Student: The target is the N-terminal cyclin domain of human Cyclin-J: DIHQALRYKELKLPSYKGQSPQLSLRRYFADLIAIVSNRFTLCPSARHLAVYLLDLFMDRYDISIQQLHLVALSCLLLASKFEEKEDSVPKLEQLNSLGCMTNMNLVLTKQNLLHMELLLLETFQWNLC

The starting binder is an antibody Fv: VH: QVQLQQSGPRLVRPSQTLSLTCAISGDSITNTDYAWSWIRQSPSRGLEWLGRTSYQRSWSNEYAVSVKSRITVNPDTSRNQFTLQLNSVTPEDTALYYCARDLNPIVTPAFDYWGQGTLVTVSS VL: QSALTQPASVSGSPGQSITISCTGTSSDVGRNSAITWYQQHPDKAPKVLLYYDRRRPSGVSSRFSGSKSGNTASLTISGLQAEDQADYHCSSRGSSDYAVFGGGTKLTVL

Modelled complex:
Amino acid sequence: DIHQALRYKELKLPSYKGQSPQLSLRRYFADLIAIVSNRFTLCPSARHLAVYLLDLFMDRYDISIQQLHLVALSCLLLASKFEEKEDSVPKLEQLNSLGCMTNMNLVLTKQNLLHMELLLLETFQWNLC
Amino acid sequence: QVQLQQSGPRLVRPSQTLSLTCAISGDSITNTDYAWSWIRQSPSRGLEWLGRTSYQRSWSNEYAVSVKSRITVNPDTSRNQFTLQLNSVTPEDTALYYCARDLNPIVTPAFDYWGQGTLVTVSS
Amino acid sequence: QSALTQPASVSGSPGQSITISCTGTSSDVGRNSAITWYQQHPDKAPKVLLYYDRRRPSGVSSRFSGSKSGNTASLTISGLQAEDQADYHCSSRGSSDYAVFGGGTKLTVL
Repeated sequence: DIHQALRYKELKLPSYKGQSPQLSLRRYFADLIAIVSNRFTLCPSARHLAVYLLDLFMDRYDISIQQLHLVALSCLLLASKFEEKEDSVPKLEQLNSLGCMTNMNLVLTKQNLLHMELLLLETFQWNLC
Repeated sequence: QVQLQQSGPRLVRPSQTLSLTCAISGDSITNTDYAWSWIRQSPSRGLEWLGRTSYQRSWSNEYAVSVKSRITVNPDTSRNQFTLQLNSVTPEDTALYYCARDLNPIVTPAFDYWGQGTLVTVSS
Repeated sequence: QSALTQPASVSGSPGQSITISCTGTSSDVGRNSAITWYQQHPDKAPKVLLYYDRRRPSGVSSRFSGSKSGNTASLTISGLQAEDQADYHCSSRGSSDYAVFGGGTKLTVL
């Protein structure tokens, strides 16, 4: 289960100083994005854009591993809005039903998504156009 | 329009429980977009976040480390309000107490609506 | 006390621009936290000015702007007006507590 793998990696991560724990986290969340995008049959360009957005976010912000799930799914949703037809974009309810979300008691709300999309677009807008 | 109306006693004796209520109008305490916090302000300590309650799949609470052993924040959905209970108060708990709504954005809190404030004095 | 350090006071004349700093310490969420700014007039509750370092909620004047470099966020008030005289607080997520506040900055308009 994704939740168990995330918990295992979280418990094993060392305190970052002169190390690259962000590379392990980046790989983990890139894998999460790939798994979720495959489940929703998203095109490769949506997946690649989502990972790109997440990388930009992680370069600028440190937040908990639990909250990074909210950010990763927000990146995926935003990327799918750019790269997919409207009816192919995953619904927020579908993402909130994923096992990793329910097992960690996480909810990505409509307002969370709005604020995160605005942060991503405002902070990184020059990198999208 | 969202308003937060505070009530409760303004004088509390040492060792007793401080109890305040925040009534919400113009929004629902179960609105999953927001969280609901208590914050206090004193000249010596400035603004201090004390605790929050939020409803997502269920109710969850978080409390500041400094008061964690003494604090309870309780939602009351039938009255659309939430309460602060702070046990075993001392004069150092004398402060202006606020309730606040949190936009609850990912990464950082942002308190957009605040109650009017209640100055609570802890004194014999 | 606070994981976020602000100058105790700043002053400026009407029409000028002033900047208030907010610096994170090693014990907060670190330099990569997002900062929320509040304005507080005497005897009033704080009012949110900016969140996510620079995003203005509806109804906040464009004279208030924010930036962040390294471990320091800055609130800039351009075209200083008498009603800007107030206390200004920064806030972020703390390492242990959901929210932490800076010590506050008293702005005096001369």

Where do they meet?

Tutor: On a surface of helices and loops. With each chain numbered sequentially, heavy-chain I106 and V107 in CDR-H3 rest on a largely hydrophobic patch that includes target F57, Y61, I63, L70 and M116. Heavy-chain R57 hydrogen-bonds to the backbone of target N96 and L106, while light-chain CDR-L2 lies along the target helix from H115 to E122. All structures and binding outcomes here come from modeled complexes, not measurements.

Student: What does heavy-chain I106F do?

Tutor: It is predicted to bind worse. Isoleucine contacts target L70, N112 and M116; phenylalanine trades M116 for Q67, and neighboring loop residues lose backbone hydrogen bonds to target Q111 and N112. The rigid ring may fit this patch awkwardly. The baseline, our best design so far, stays unchanged.

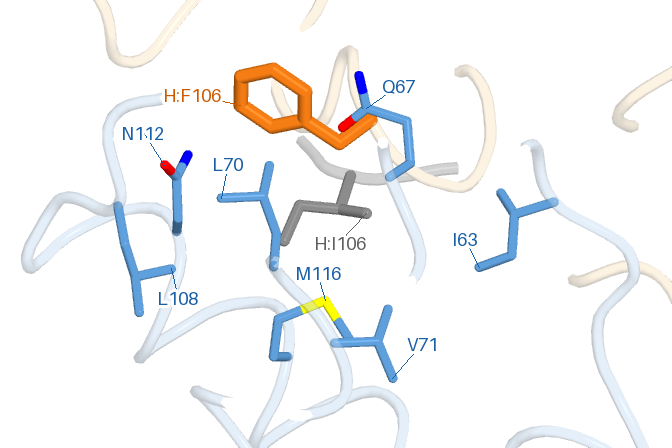
Heavy-chain I106F, with the old side chain gray, the new one orange, and target residues including Q67, L70 and M116 blue. Each close-up shows one of several predicted models, with close polar atoms joined by dashes; the text follows the consensus of the predictions, so the two can differ.

Student: And a smaller side chain, heavy-chain I106V?

Tutor: That ranks lower too. Valine keeps isoleucine's partners and adds target Q67, so its own contacts don't explain the drop. Being a carbon smaller, it may fill the space less well. Isoleucine stays.

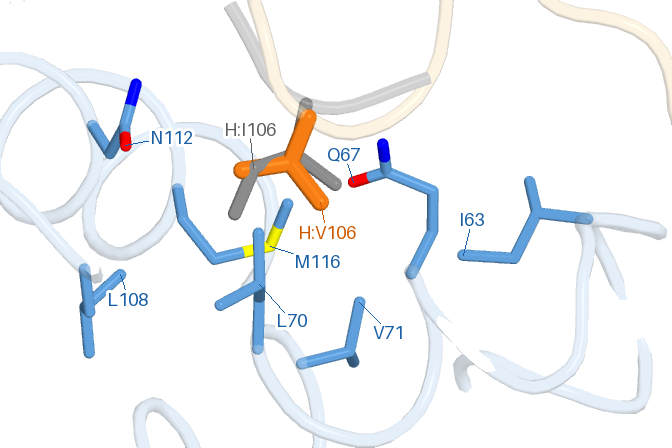
Heavy-chain I106V beside target L70, N112 and M116.

Student: What about heavy-chain R57Q and I106A with light-chain Y52L and R93N?

Tutor: Predicted affinity falls sharply, and the set is dropped. The complex is too uncertain to read contacts from. Shortening side chains that meet the target's loop, hydrophobic patch and H115 helix plausibly removes too much support, but no single mutation can be blamed.

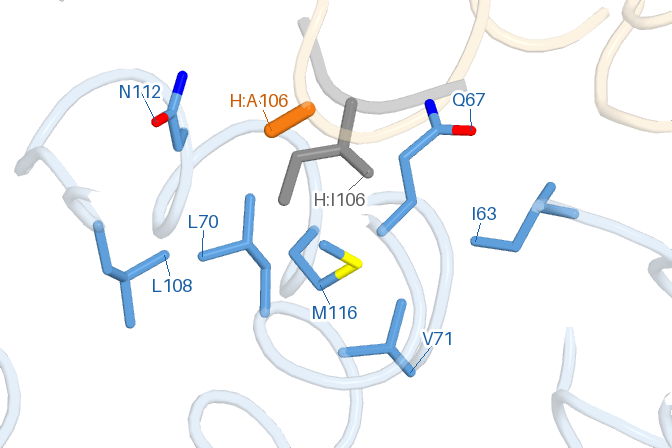
Heavy-chain I106A with target L70, N112 and M116.

Student: How does light-chain R55I fare?

Tutor: It is predicted to be helpful and joins the baseline. Arginine lies against target L118 and forms a salt bridge with E122; isoleucine gives up the bridge and rests against both. Exposed salt bridges often contribute little because water competes for the charges, so a compact hydrophobic group may suit this spot better.

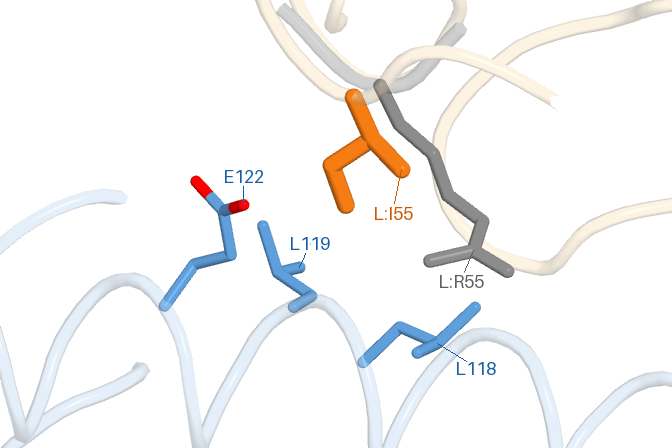
Light-chain R55I next to target L118, L119 and E122.

Student: From that baseline, what happens with heavy-chain I106Y?

Tutor: It ranks far lower and is discarded. Tyrosine gains a backbone hydrogen bond with target Q67 but loses V71 and M116, both of which isoleucine touches in this baseline. Heavy-chain V107 also leaves target Y61. A bulky ring with a polar tip probably sits poorly among these nonpolar side chains.

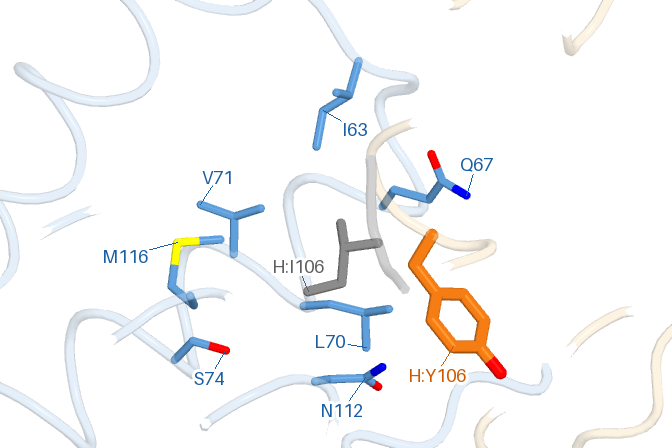
Heavy-chain I106Y among target Q67, L70, V71 and M116.

Student: And light-chain R31Q?

Tutor: The predicted effect is negative, so arginine stays. Either residue only grazes target R60. Light-chain Y51 loses its packing against target H115, but the contacts at the mutated position offer no clear explanation.

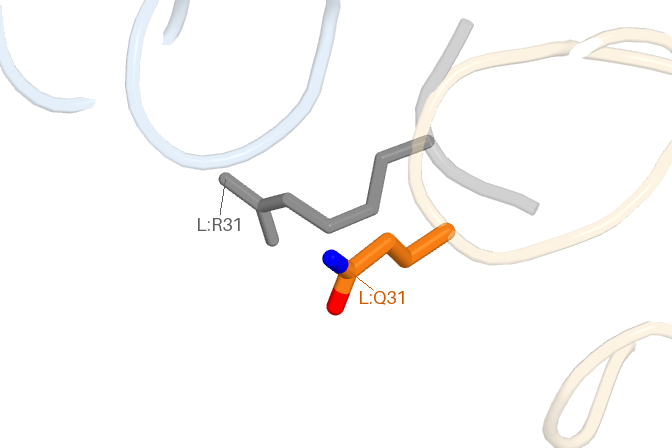
Light-chain R31Q, with the old binder overlaid on the new pose.

Student: What does heavy-chain D33T change?

Tutor: Predicted affinity falls, and aspartate is retained. Threonine still touches target Q111 and adds hydrogen bonds with T109 and N112. Meanwhile, heavy-chain N104 loses its backbone bond with target N112, and heavy-chain V107 loses target Y61. The gains in CDR-H1 may come at CDR-H3's expense.

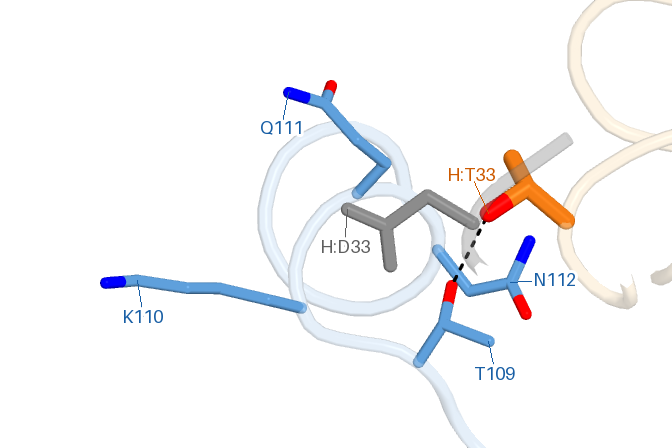
Heavy-chain D33T near target T109, Q111 and N112.

Student: How about heavy-chain R57I?

Tutor: It is predicted to be very harmful and is not kept. Isoleucine still touches target N105 and V107, but the contact with T102 and the hydrogen bonds to the N96 and L106 backbone disappear. Arginine's long reach and hydrogen-bond donors likely suit these backbone carbonyls, which a hydrocarbon side chain cannot satisfy.

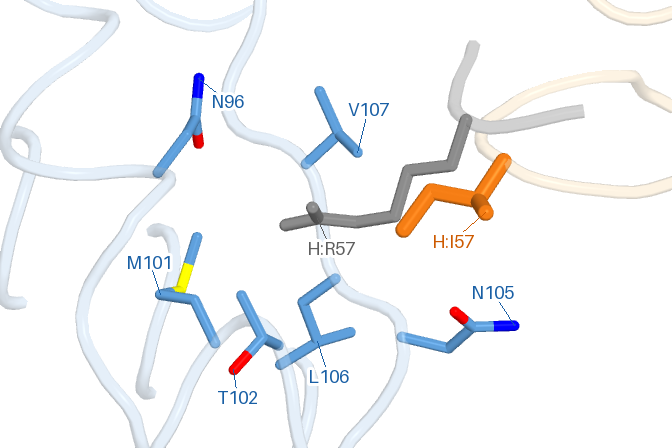
Heavy-chain R57I facing target N96, T102, L106 and V107.

Student: The next step combines heavy-chain Q56Y and I106M with light-chain N32Y and Y52S. What happens?

Tutor: Together they are predicted to be harmless but no better, so the baseline stands. Heavy-chain Y56 and M106 keep their predecessors' partners. Light-chain Y32 gains contacts around target Q19 and D62, whereas light-chain S52 gives up tyrosine's packing on target H115 and L119. Gains and losses may cancel, and flexible methionine seems tolerable in this company.

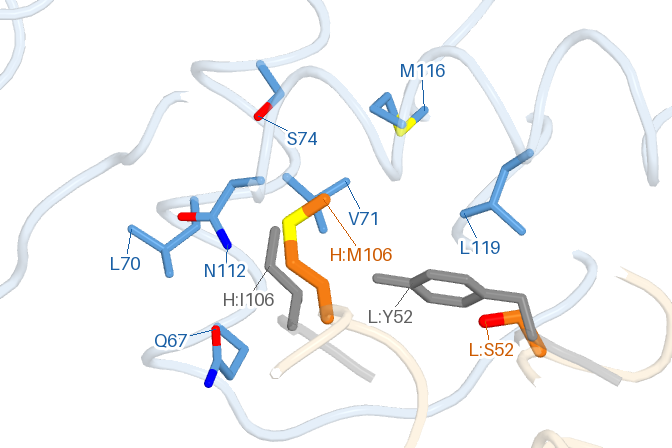
Heavy-chain I106M and light-chain Y52S with target L70, M116 and L119.

Student: And light-chain D53N?

Tutor: It ranks slightly higher and is carried forward. Aspartate only brushes target Y61, while asparagine touches and hydrogen-bonds to target E122. Replacing a negative charge with a neutral donor near glutamate plausibly helps. Other contacts shift both ways, with heavy-chain I106 losing target L70 and N112.

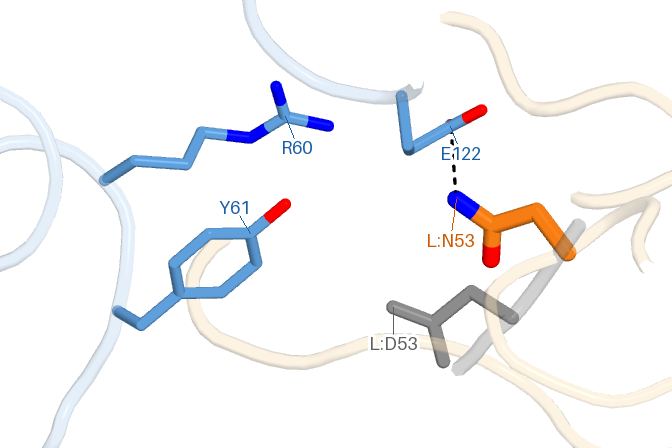
Light-chain D53N near target R60, Y61 and E122.

Student: What of heavy-chain T32N and R57F with light-chain Y52R and R93Q?

Tutor: That design is predicted to bind far worse and is set aside. No reliable pose emerges. Phenylalanine cannot make the side-chain hydrogen bonds of heavy-chain R57, and light-chain Y52R removes a ring from target H115, L118 and L119. Either could matter, but this step doesn't separate them from the other mutations.

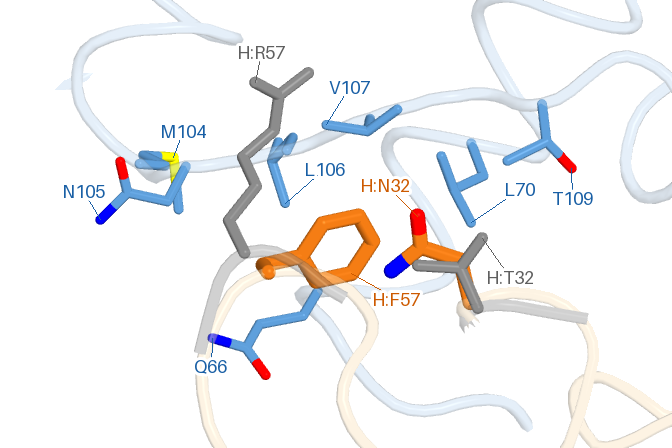
Heavy-chain R57F and T32N near target N105, V107 and T109, with the old binder overlaid on the new pose.

Student: And heavy-chain R57N with light-chain N32Q, Y52M and N53Q?

Tutor: The predicted effect is strongly negative, leaving the baseline as it is. Heavy-chain N57 scarcely reaches the target loop and loses arginine's bonds. Light-chain Q32 loses the backbone bond with target D62, light-chain M52 loses target L118, and light-chain Q53 touches target E122 without bonding. These losses may add up.

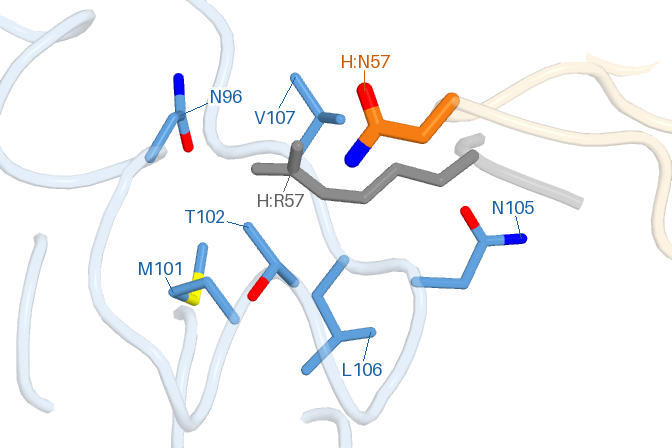
Heavy-chain R57N beside target N96, N105, L106 and V107.

Student: What about heavy-chain T32S, S60R and F111I with light-chain P57D?

Tutor: Predicted affinity rises, and all four enter the baseline. Heavy-chain S60 has no stable contact, but arginine there hydrogen-bonds to target Q66 and the backbone of M104 and N105. Heavy-chain S32 gains a backbone bond with target N112, where threonine only skims T109. The other two positions make no lasting target contact before or after. The new arginine is a plausible contributor, though no variant isolates it.

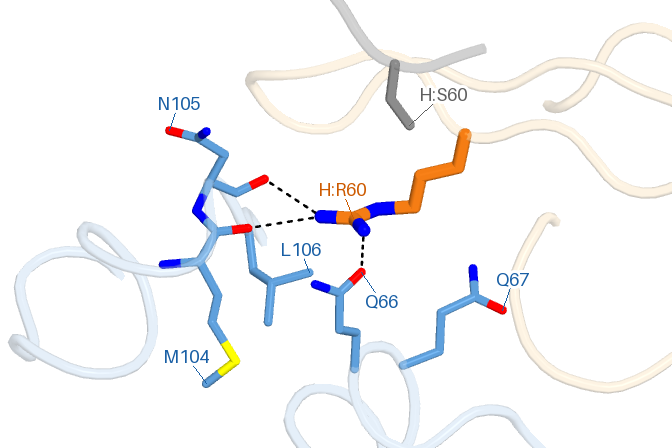
Heavy-chain S60R with target Q66, M104 and N105.

Student: And heavy-chain S54A, I106F, T108S and A110L?

Tutor: The combination ranks lower and is not adopted. Heavy-chain F106 adds target V71 and M116 to isoleucine's current partners, L70 and N112, but heavy-chain S108 loses threonine's contact with target L119. Heavy-chain position 54 remains without a stable contact, and L110 only just reaches target H115. Extra contacts need not mean a better fit, although the cause here is unresolved.

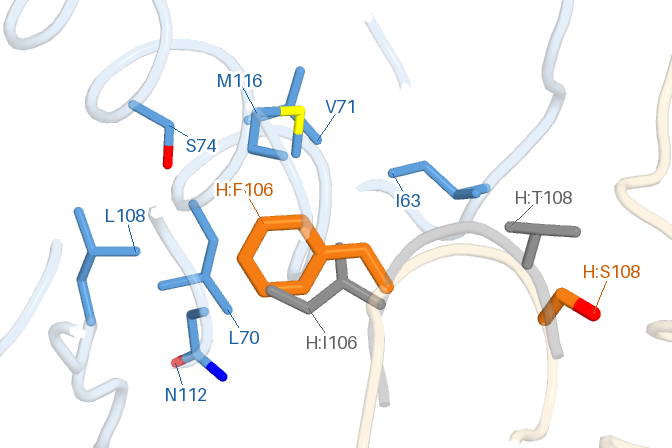
Heavy-chain I106F and T108S with target L70, V71, N112 and M116.

Student: Which design comes out best overall?

Tutor: The one carrying heavy-chain T32S, S60R and F111I with light-chain D53N, R55I and P57D. It is predicted to bind far better than the start, with a confidently modeled interface.

Its sequence is: VH: QVQLQQSGPRLVRPSQTLSLTCAISGDSITNSDYAWSWIRQSPSRGLEWLGRTSYQRSWRNEYAVSVKSRITVNPDTSRNQFTLQLNSVTPEDTALYYCARDLNPIVTPAIDYWGQGTLVTVSS VL: QSALTQPASVSGSPGQSITISCTGTSSDVGRNSAITWYQQHPDKAPKVLLYYNRIRDSGVSSRFSGSKSGNTASLTISGLQAEDQADYHCSSRGSSDYAVFGGGTKLTVL

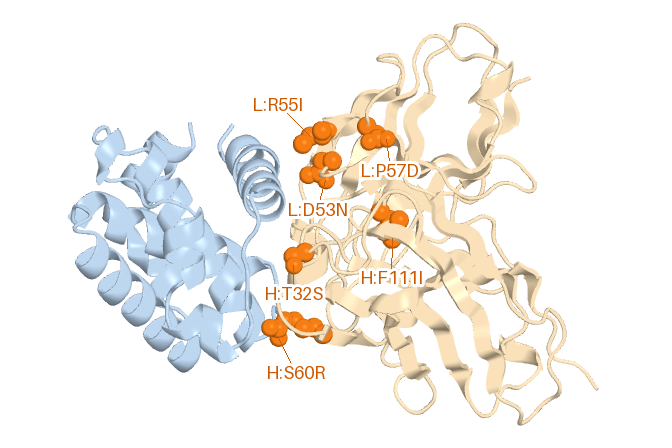
The whole final complex, with the target pale blue, the binder pale orange, and side chains that differ from the start as orange spheres.

Student: So what does this target want from a binder?

Tutor: The predictions favor aliphatic side chains on the hydrophobic patch: isoleucine at heavy-chain 106, possibly methionine, beside the unchanged heavy-chain V107. For the backbone around target N96 and M104 to L106, they favor long hydrogen-bond donors, namely arginine at heavy-chain 57 and, less certainly, 60.

Along the target's H115 to E122 stretch, they favor hydrophobic isoleucine at light-chain 55 and, slightly, neutral asparagine at light-chain 53. The ring of light-chain Y52 covers the same helix, though it is never mutated alone. Heavy-chain D33, against target Q111, and light-chain R31 each outrank the replacement tried.

They argue against aromatic rings or a smaller side chain at heavy-chain 106, against giving up heavy-chain R57, and against stripping contacts from several parts of the interface at once.